Biochemist: The target is the bacterial growth inhibitor PemK: MRGDLVTIAMQGDFGKPRPALVIQANQFNEHGTVTLLPITSTLVAAPLMRVTVQPNAENGLQKPSQVMVDKTMTVKRSKVGPAFGQIDANTLVEVERCLAVFLGVAK

The starting antibody Fv, numbered sequentially along each chain, is: VH: QVQLVQSGAEVKKPGASVKVSCKAFGYTFDDYTIHWVRQAPGQGLEWVGWINPRLGLTNYAQKFQGRVTMTRDTSISTAYMELSRLRSDDTAVYYCARALRLESPFDIWGQGTMVTVSS VL: DIQMTQSPSSVSASVGDRVTIACRASESDADNLNWYQQRPGKAPQLLIYAASNLQSGVPSRFSGSGSGTDFTLTINSLQPEDFATYYCQQNSYLRATFGGGTKLEIK

In silico complex, binder last:
């Protein structure tokens, strides 16, 4: 569901599942693919391309992480693991804001 | 004192279900993930799955998909694991263990619950 | 899933000896490599986390090392209470995998 934190299986990424934020609208939950933003624990200063998330019990993250707004990806639903957490509403709004700017849809 | 206390031993027939409880003491239950691990007699440790008590999210080892259900009651700081359609090879000690986050080490373990499945 | 291979499966040693136990992961991740001790009839106990960090209350004769795919647990000056089975564990990707165990026997 949108706002869920999931793992994704990526070919060529040393076989390691990666954390990701589901940004696909819930009305498309039966679609064969899922659109999401990868999450990294490698922190950089990139205000409109990275949104920092502190770990807590609700998001399930191990350490401070960033949502990579500039790395939107779409994967087969079979590559998406079960949700392990959920991002808070305020952070999701910030991600959406940054994504709209990055994609050039915000005026 | 931080501890996890599990329910007592169970003897079950094949095809039945068992529900093991794990009660937390001395810490904020909702802040820690609960993992379940089993150990057949004379064998090694086998991970069954986890539950996030805050949101009730779960993840199960593929071997147990469709037979295991993990739940919790946060009002009494207790996690549960239910295993259905029991077989003789489900005979094992079942442990609960806590981890601060899903990939954290298991720093506190329950004492274990022996489940024996026999005709 | 990451495969964990532990060797040897058993070892006999005398009090005062130095014992080394090996663990190999099919994929690399020292941050999520842990060691547990299980005494006969007891629940496992955490000894070492993140490959080399000693858990509080664990005697300093225990140490862990390794990186990449190869990890070791070392017990310096073996004591009678160290009779146990030792397990390595990888819990990357929100899934845990244990090694097969190493049974440490005196003599």
């Amino acid at each position: 569901m949108r706002g869920d934190l999931v793992t994704i299986a990526m070919q060529g990424d040393f076989g390691k599942p990666r954390p990701a934020l589901v940004i696909q609208a819930n009305q498309f939950n039966e679609h064969g693919t899922v659109t999401l933003l990868p999450i990294t624990s490698t922190l950089v200063a990139a205000p409109l391309m990275r949104v920092t998330v502190q770990p807590n019990a609700e998001n399930g993250l191990q350490k401070p992480s960033q949502v990579m707004v500039d790395k939107t990806m779409t994967v087969k639903r079979s590559k998406v693991g079960p949700a392990f957490g959920q991002i808070d509403a305020n952070t999701l709004v910030e991600v959406e804001r940054c994504l709209a700017v990055f994609l050039g849809v915000a005026k | 004192q931080v501890q996890l206390v599990q329910s007592g031993a169970e003897v079950k027939k094949p095809g039945a279900s068992v529900k093991v409880s794990c009660k937390a003491f001395g810490y904020t239950f909702d802040d820690y993930t609960i993992h379940w691990v089993r150990q057949a007699p004379g064998q090694g440790l086998e991970w069954v799955g986890w539950i996030n008590p805050r949101l009730g999210l779960t993840n199960y080892a593929q071997k147990f998909q469709g037979r295991v259900t993990m739940t919790r009651d946060t009002s009494i700081s207790t996690a549960y694991m239910e295993l259905s359609r029991l077989r003789s090879d489900d005979t094992a000690v079942y442990y609960c263990a806590r981890a601060l986050r899903l990939e954290s080490p298991f720093d506190i373990w329950g004492q274990g619950t022996m489940v024996t499945v026999s005709s | 899933d990451i495969q964990m291979t532990q060797s040897p499966s058993s070892v006999s040693a005398s009090v005062g000896d130095r014992v080394t136990i090996a663990c190999r992961a099919s994929e690399s991740d020292a941050d999520n490599l842990n060691w547990y001790q299980q005494r006969p009839g007891k629940a496992p106990q955490l000894l070492i986390y993140a490959a080399s960090n000693l858990q509080s209350g664990v005697p300093s004769r225990f140490s862990g090392s390794g990186s990449g795919t190869d990890f070791t647990l070392t017990i310096n000056s073996l004591q009678p209470e160290d009779f146990a089975t030792y397990y390595c564990q990888q819990n990357s990707y929100l899934r845990a995998t244990f090694g097969g165990g190493t049974k440490l026997e005196i003599k």

Structural biologist: All the structures and binding outcomes here are predictions, with no affinity measurements behind them.

Biochemist: What does VL Y93E do?

Structural biologist: The modelled interface deteriorates sharply. The tyrosine rests against target K16 and P17, whereas the mutant cannot be placed on PemK with confidence. A glutamate might seem to suit a nearby lysine, but its charge probably cannot make up for the ring's packing surface.

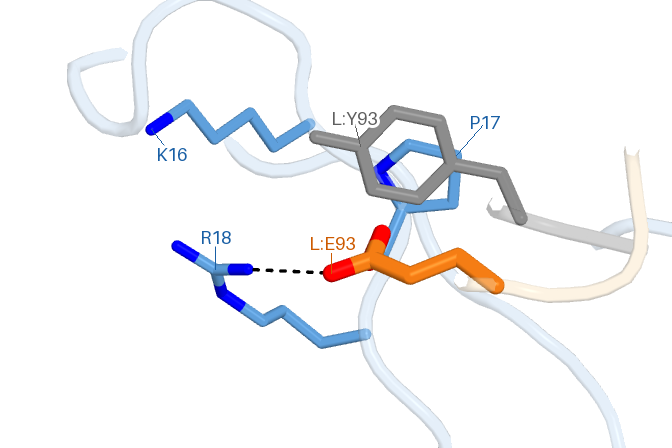
VL Y93E, with the old side chain in gray, the new one in orange, and target K16, P17 and R18 in blue. Dashes in these pictures mark polar contacts in a single prediction; the text goes by what most predictions agree on, which may be fewer bonds.

Biochemist: And VH L55A?

Structural biologist: It also causes a large deterioration from the start. The leucine lies against target E58 and G85, and with alanine no reliable binding arrangement emerges. A single methyl group is presumably too short to cover that surface.

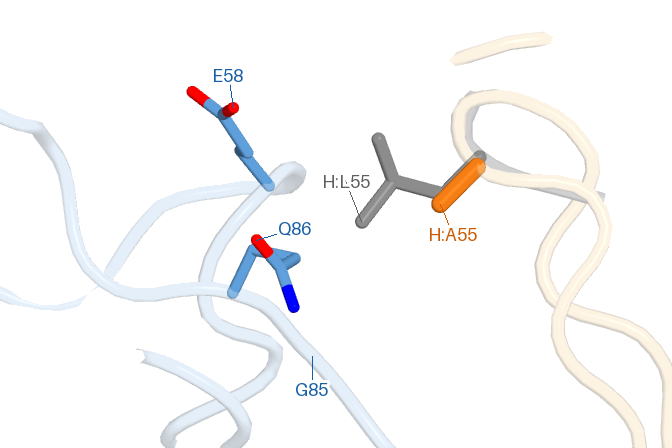
VH L55A beside target E58, G85 and Q86.

Biochemist: What about VH N52R?

Structural biologist: The modelled interface improves, making this the best design so far. Asparagine hydrogen-bonds to the backbone of target A57. Arginine keeps that bond and adds one to the backbone of target F84, so its length seems to let it bridge a loop and a strand. Elsewhere, the VH E103 backbone gains a hydrogen bond to target Q62.

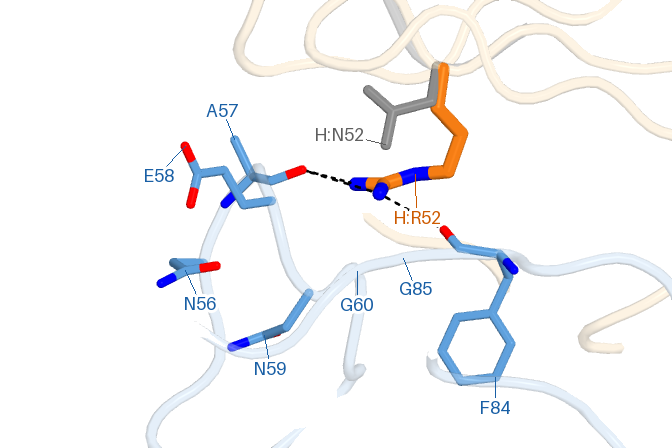
VH N52R with target residues including A57, E58 and F84.

Biochemist: With VH R52 carried forward, how does VH L102H fare?

Structural biologist: The modelled interface deteriorates badly. Leucine sits against target F84, while the histidine mutant has no dependable placement. That phenyl ring likely prefers a nonpolar partner.

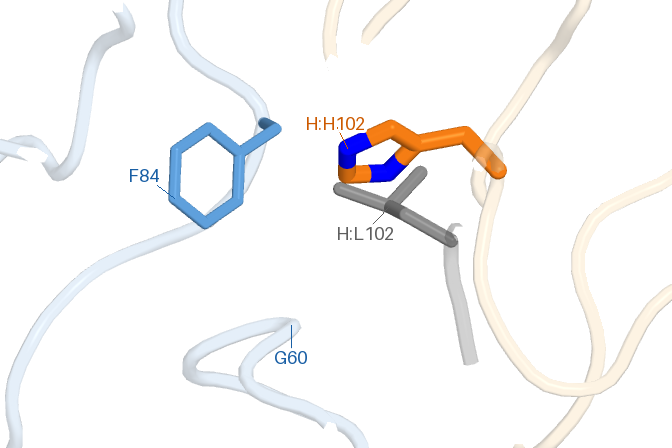
VH L102H near target G60 and F84.

Biochemist: What happens with VH R101H?

Structural biologist: There is a steep deterioration in the model. Arginine lies along target N56, G60, L61 and Q62, hydrogen-bonding to the L61 backbone. Histidine keeps most of this, trading G60 for P55, and new packing appears elsewhere. The contacts don't explain so large a drop.

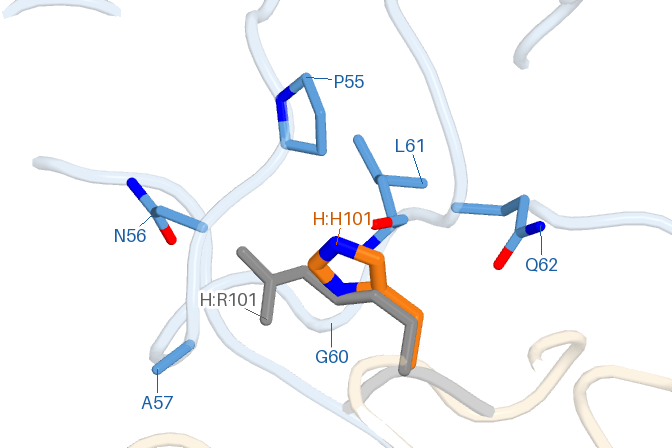
VH R101H with target P55, N56, G60, L61 and Q62.

Biochemist: And VL Y93F?

Structural biologist: The modelled interface holds about level, so tyrosine stays. In the best design so far, its neighbours are now target T7, P19 and F84. Phenylalanine meets all three plus L61, suggesting that the hydroxyl matters little.

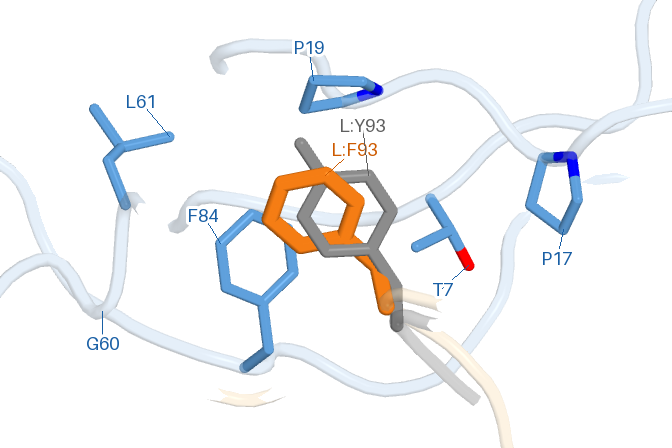
VL Y93F among target T7, P19, L61 and F84.

Biochemist: How about VL Y93K?

Structural biologist: Here the modelled interface deteriorates severely. Tyrosine's packing against target T7, P19 and F84 gives way to an uncertain placement. Both charges have now fared poorly here, which points to a need for a hydrophobic side chain.

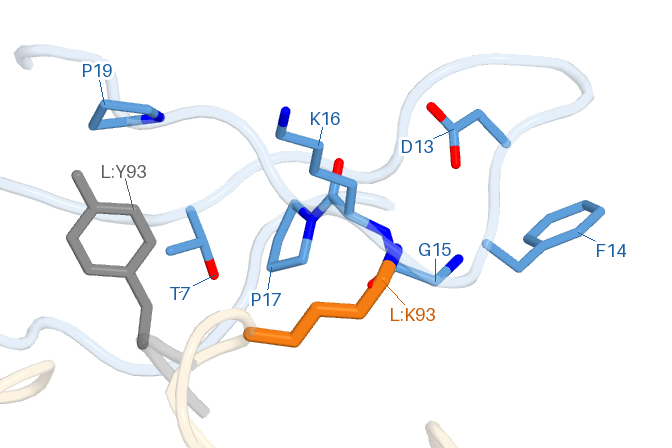
VL Y93K laid onto the earlier design's pose, with target residues including T7, K16, P17 and P19.

Biochemist: What comes of VH R52N + VH L55N?

Structural biologist: A large deterioration, with no trustworthy model of the complex. The pair removes the arginine bonded to the backbones of target A57 and F84, and a leucine that only grazes target E58, G85 and Q86. Both replacements may contribute, although the start forms an interface with VH N52, so VH L55 may matter more than its light contact implies.

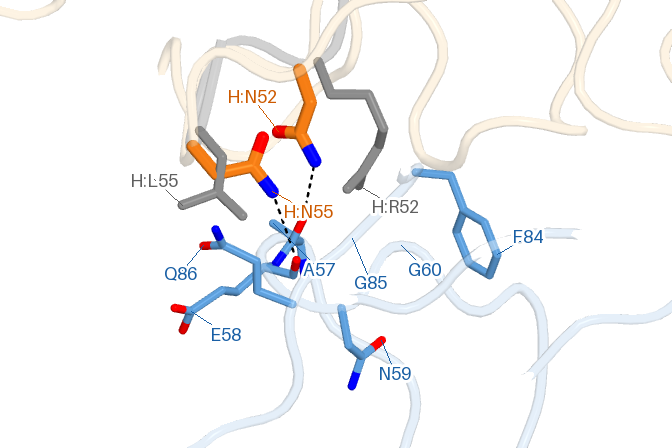
VH R52N + VH L55N with target A57, E58, F84, G85 and Q86.

Biochemist: What does VH R101Y give?

Structural biologist: The modelled interface deteriorates. Tyrosine touches target P55, L61 and Q62, but loses arginine's contacts with N56 and G60 and its bond to the L61 backbone. Gains elsewhere, including a salt bridge from VH E103 to target K16, apparently don't compensate.

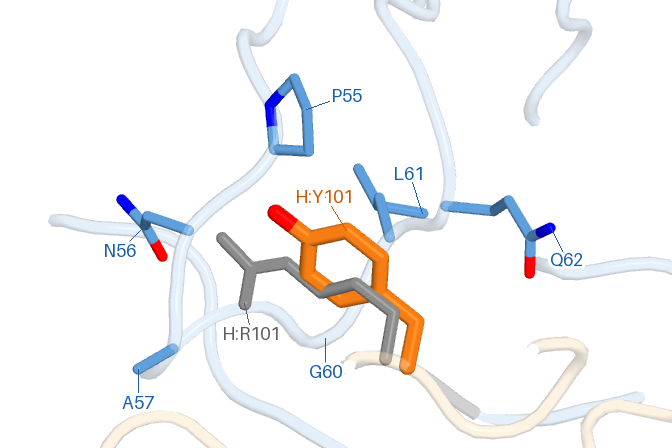
VH R101Y beside target P55, N56, G60, L61 and Q62.

Biochemist: And VL D29W?

Structural biologist: This replacement improves the modelled interface and is carried forward. Aspartate has no consistent contact with PemK, whereas tryptophan reaches target K16 and P17. Its broad indole plausibly suits the proline ring and the hydrocarbon stretch of the lysine.

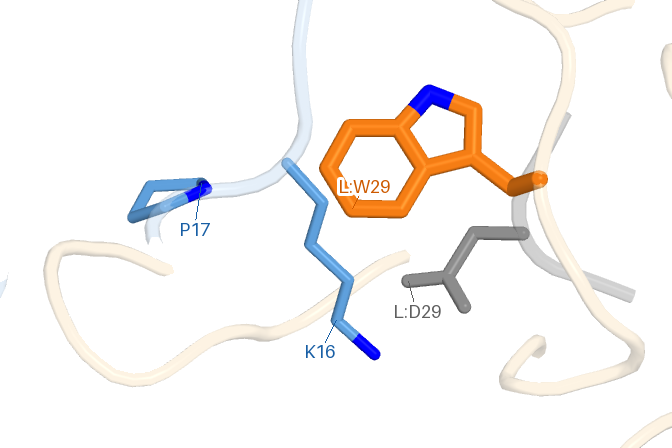
VL D29W with target K16 and P17.

Biochemist: What about VH R54K + VL A30D?

Structural biologist: Together they improve the modelled interface, giving a new best design so far. VH K54 still lies against target A57 and E58, though without arginine's salt bridge to E58. VL D30 packs against target K16 and forms a salt bridge with it, where alanine has no lasting contact. VH E103, VL E27 and VL S92 also gain contacts along target G15 to P17. Fuller engagement of that loop may be the reason, but neither replacement can be credited alone.

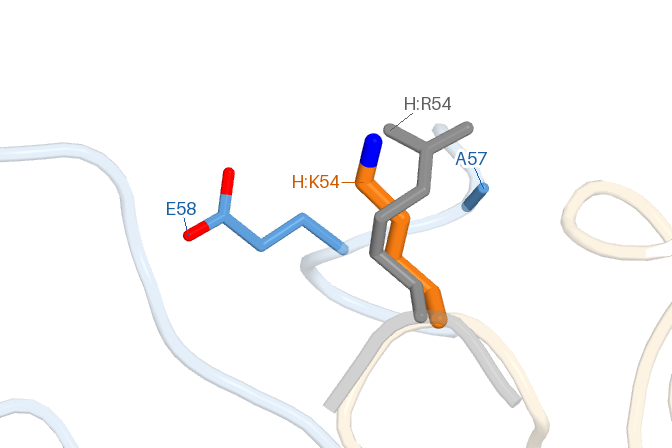
VH R54K next to target A57 and E58.

Biochemist: From there, how does VH E103T do?

Structural biologist: The modelled interface deteriorates. Threonine keeps the packing and backbone-mediated bond to target Q62, even adding another hydrogen bond. However, glutamate's packing and salt bridge with target K16 disappear, as does the bond from VL E27 to the target G15 backbone. The charge pair seems the more valuable interaction.

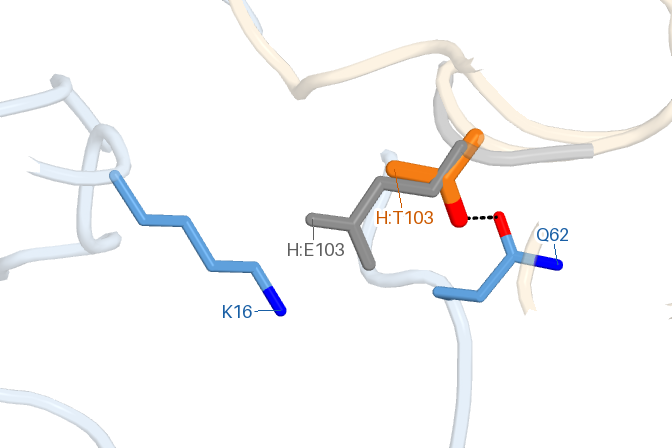
VH E103T with target K16 and Q62.

Biochemist: And VH T58Y?

Structural biologist: The modelled interface is about as good as before, and the replacement isn't kept. Either side chain merely brushes target P82, so this position probably has little influence.

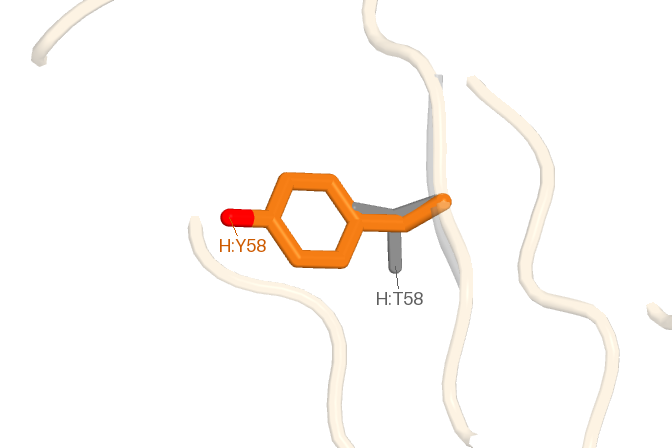
VH T58Y, with no target residue close enough to be drawn.

Biochemist: What is the effect of VL Y93L?

Structural biologist: There is essentially no change in the model, and tyrosine remains. Leucine preserves the packing against target T7, P19 and F84, while giving up the L61 contact and tyrosine's present hydrogen bond to the Q62 backbone. Nonpolar bulk appears sufficient, even without a ring.

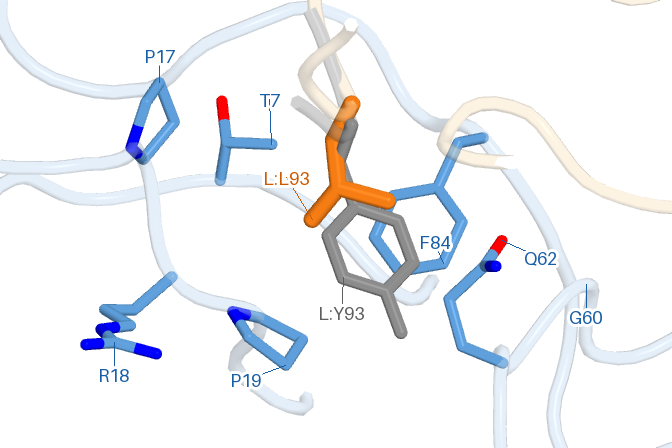
VL Y93L among target T7, P19, Q62 and F84.

Biochemist: How does VH L102I + VL E27Q turn out?

Structural biologist: The modelled interface deteriorates greatly. Isoleucine still meets target F84, and glutamine exchanges glutamate's bond to the target G15 backbone for packing and a backbone bond at F14. Elsewhere, VH E103 loses its packing against target K16, VL S92 its contact with target P17, and VL Y93 its bond to target Q62. The fit may shift more widely, but the blame cannot be divided between the replacements.

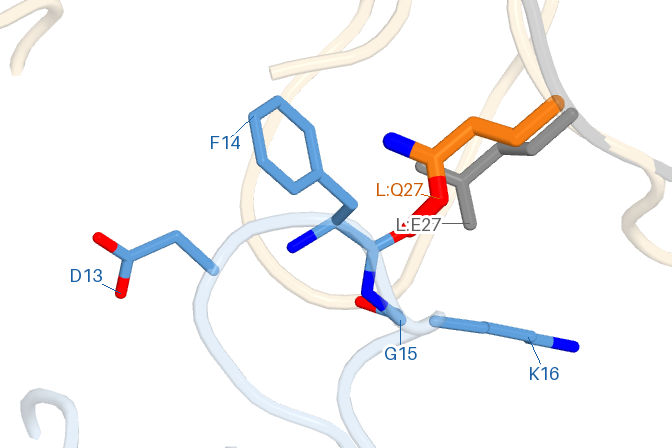
VL E27Q beside target D13, F14, G15 and K16.

Biochemist: What does VH R101Y do in the current background?

Structural biologist: This time the modelled deterioration is large. Arginine now bonds to the backbones of both target N56 and L61, whereas tyrosine retains only packing against L61 and Q62. VH E103 also loses contacts with target K16 and Q62. Given the histidine result too, a ring seems a poor substitute for arginine's flexible reach and charged tip.

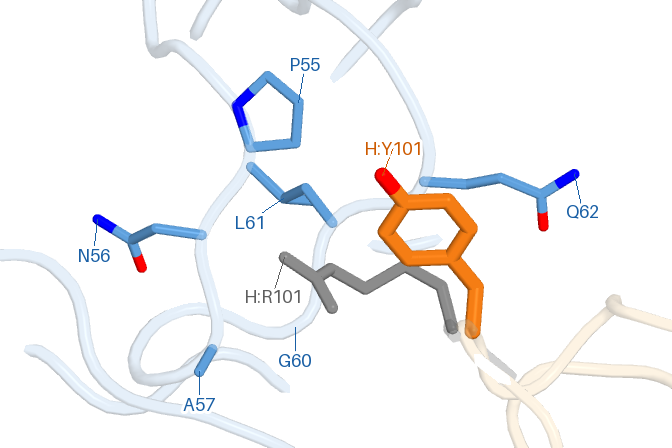
VH R101Y with target N56, G60, L61 and Q62.

Biochemist: Which design comes out best overall?

Structural biologist: The one carrying VH N52R + VH R54K + VL D29W + VL A30D. Its interface is confidently modelled and improves greatly on the start. Its sequence is: VH: QVQLVQSGAEVKKPGASVKVSCKAFGYTFDDYTIHWVRQAPGQGLEWVGWIRPKLGLTNYAQKFQGRVTMTRDTSISTAYMELSRLRSDDTAVYYCARALRLESPFDIWGQGTMVTVSS VL: DIQMTQSPSSVSASVGDRVTIACRASESWDDNLNWYQQRPGKAPQLLIYAASNLQSGVPSRFSGSGSGTDFTLTINSLQPEDFATYYCQQNSYLRATFGGGTKLEIK

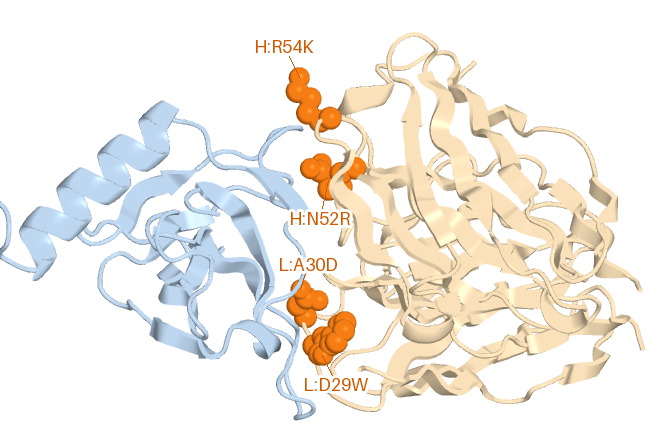
The whole final complex, with the target in pale blue, the binder in pale orange, and side chains that differ from the start as orange spheres.

Biochemist: So what does PemK want from a binder?

Structural biologist: The predictions favor hydrophobic cover around target F84 and its neighbours, supplied by VH W50, L55, L57 and L102, with VL Y93 and L94 extending it toward target T7. Tyrosine, phenylalanine and leucine all serve at VL 93. They also favor arginines at VH 52 and 101, long enough to hydrogen-bond to the backbone of the target loop from N56 to L61. Around target K16 and P17, they favor tryptophan at VL 29 and an acidic partner at VH 103, probably with another at VL 30, although that one appears only alongside VH K54.

They argue against a charge at VL 93, a small or polar residue at VH 55, histidine at VH 102, histidine or tyrosine at VH 101, and giving up the VH E103 salt bridge. Even the conservative-looking pair VH L102I + VL E27Q is predicted to be costly.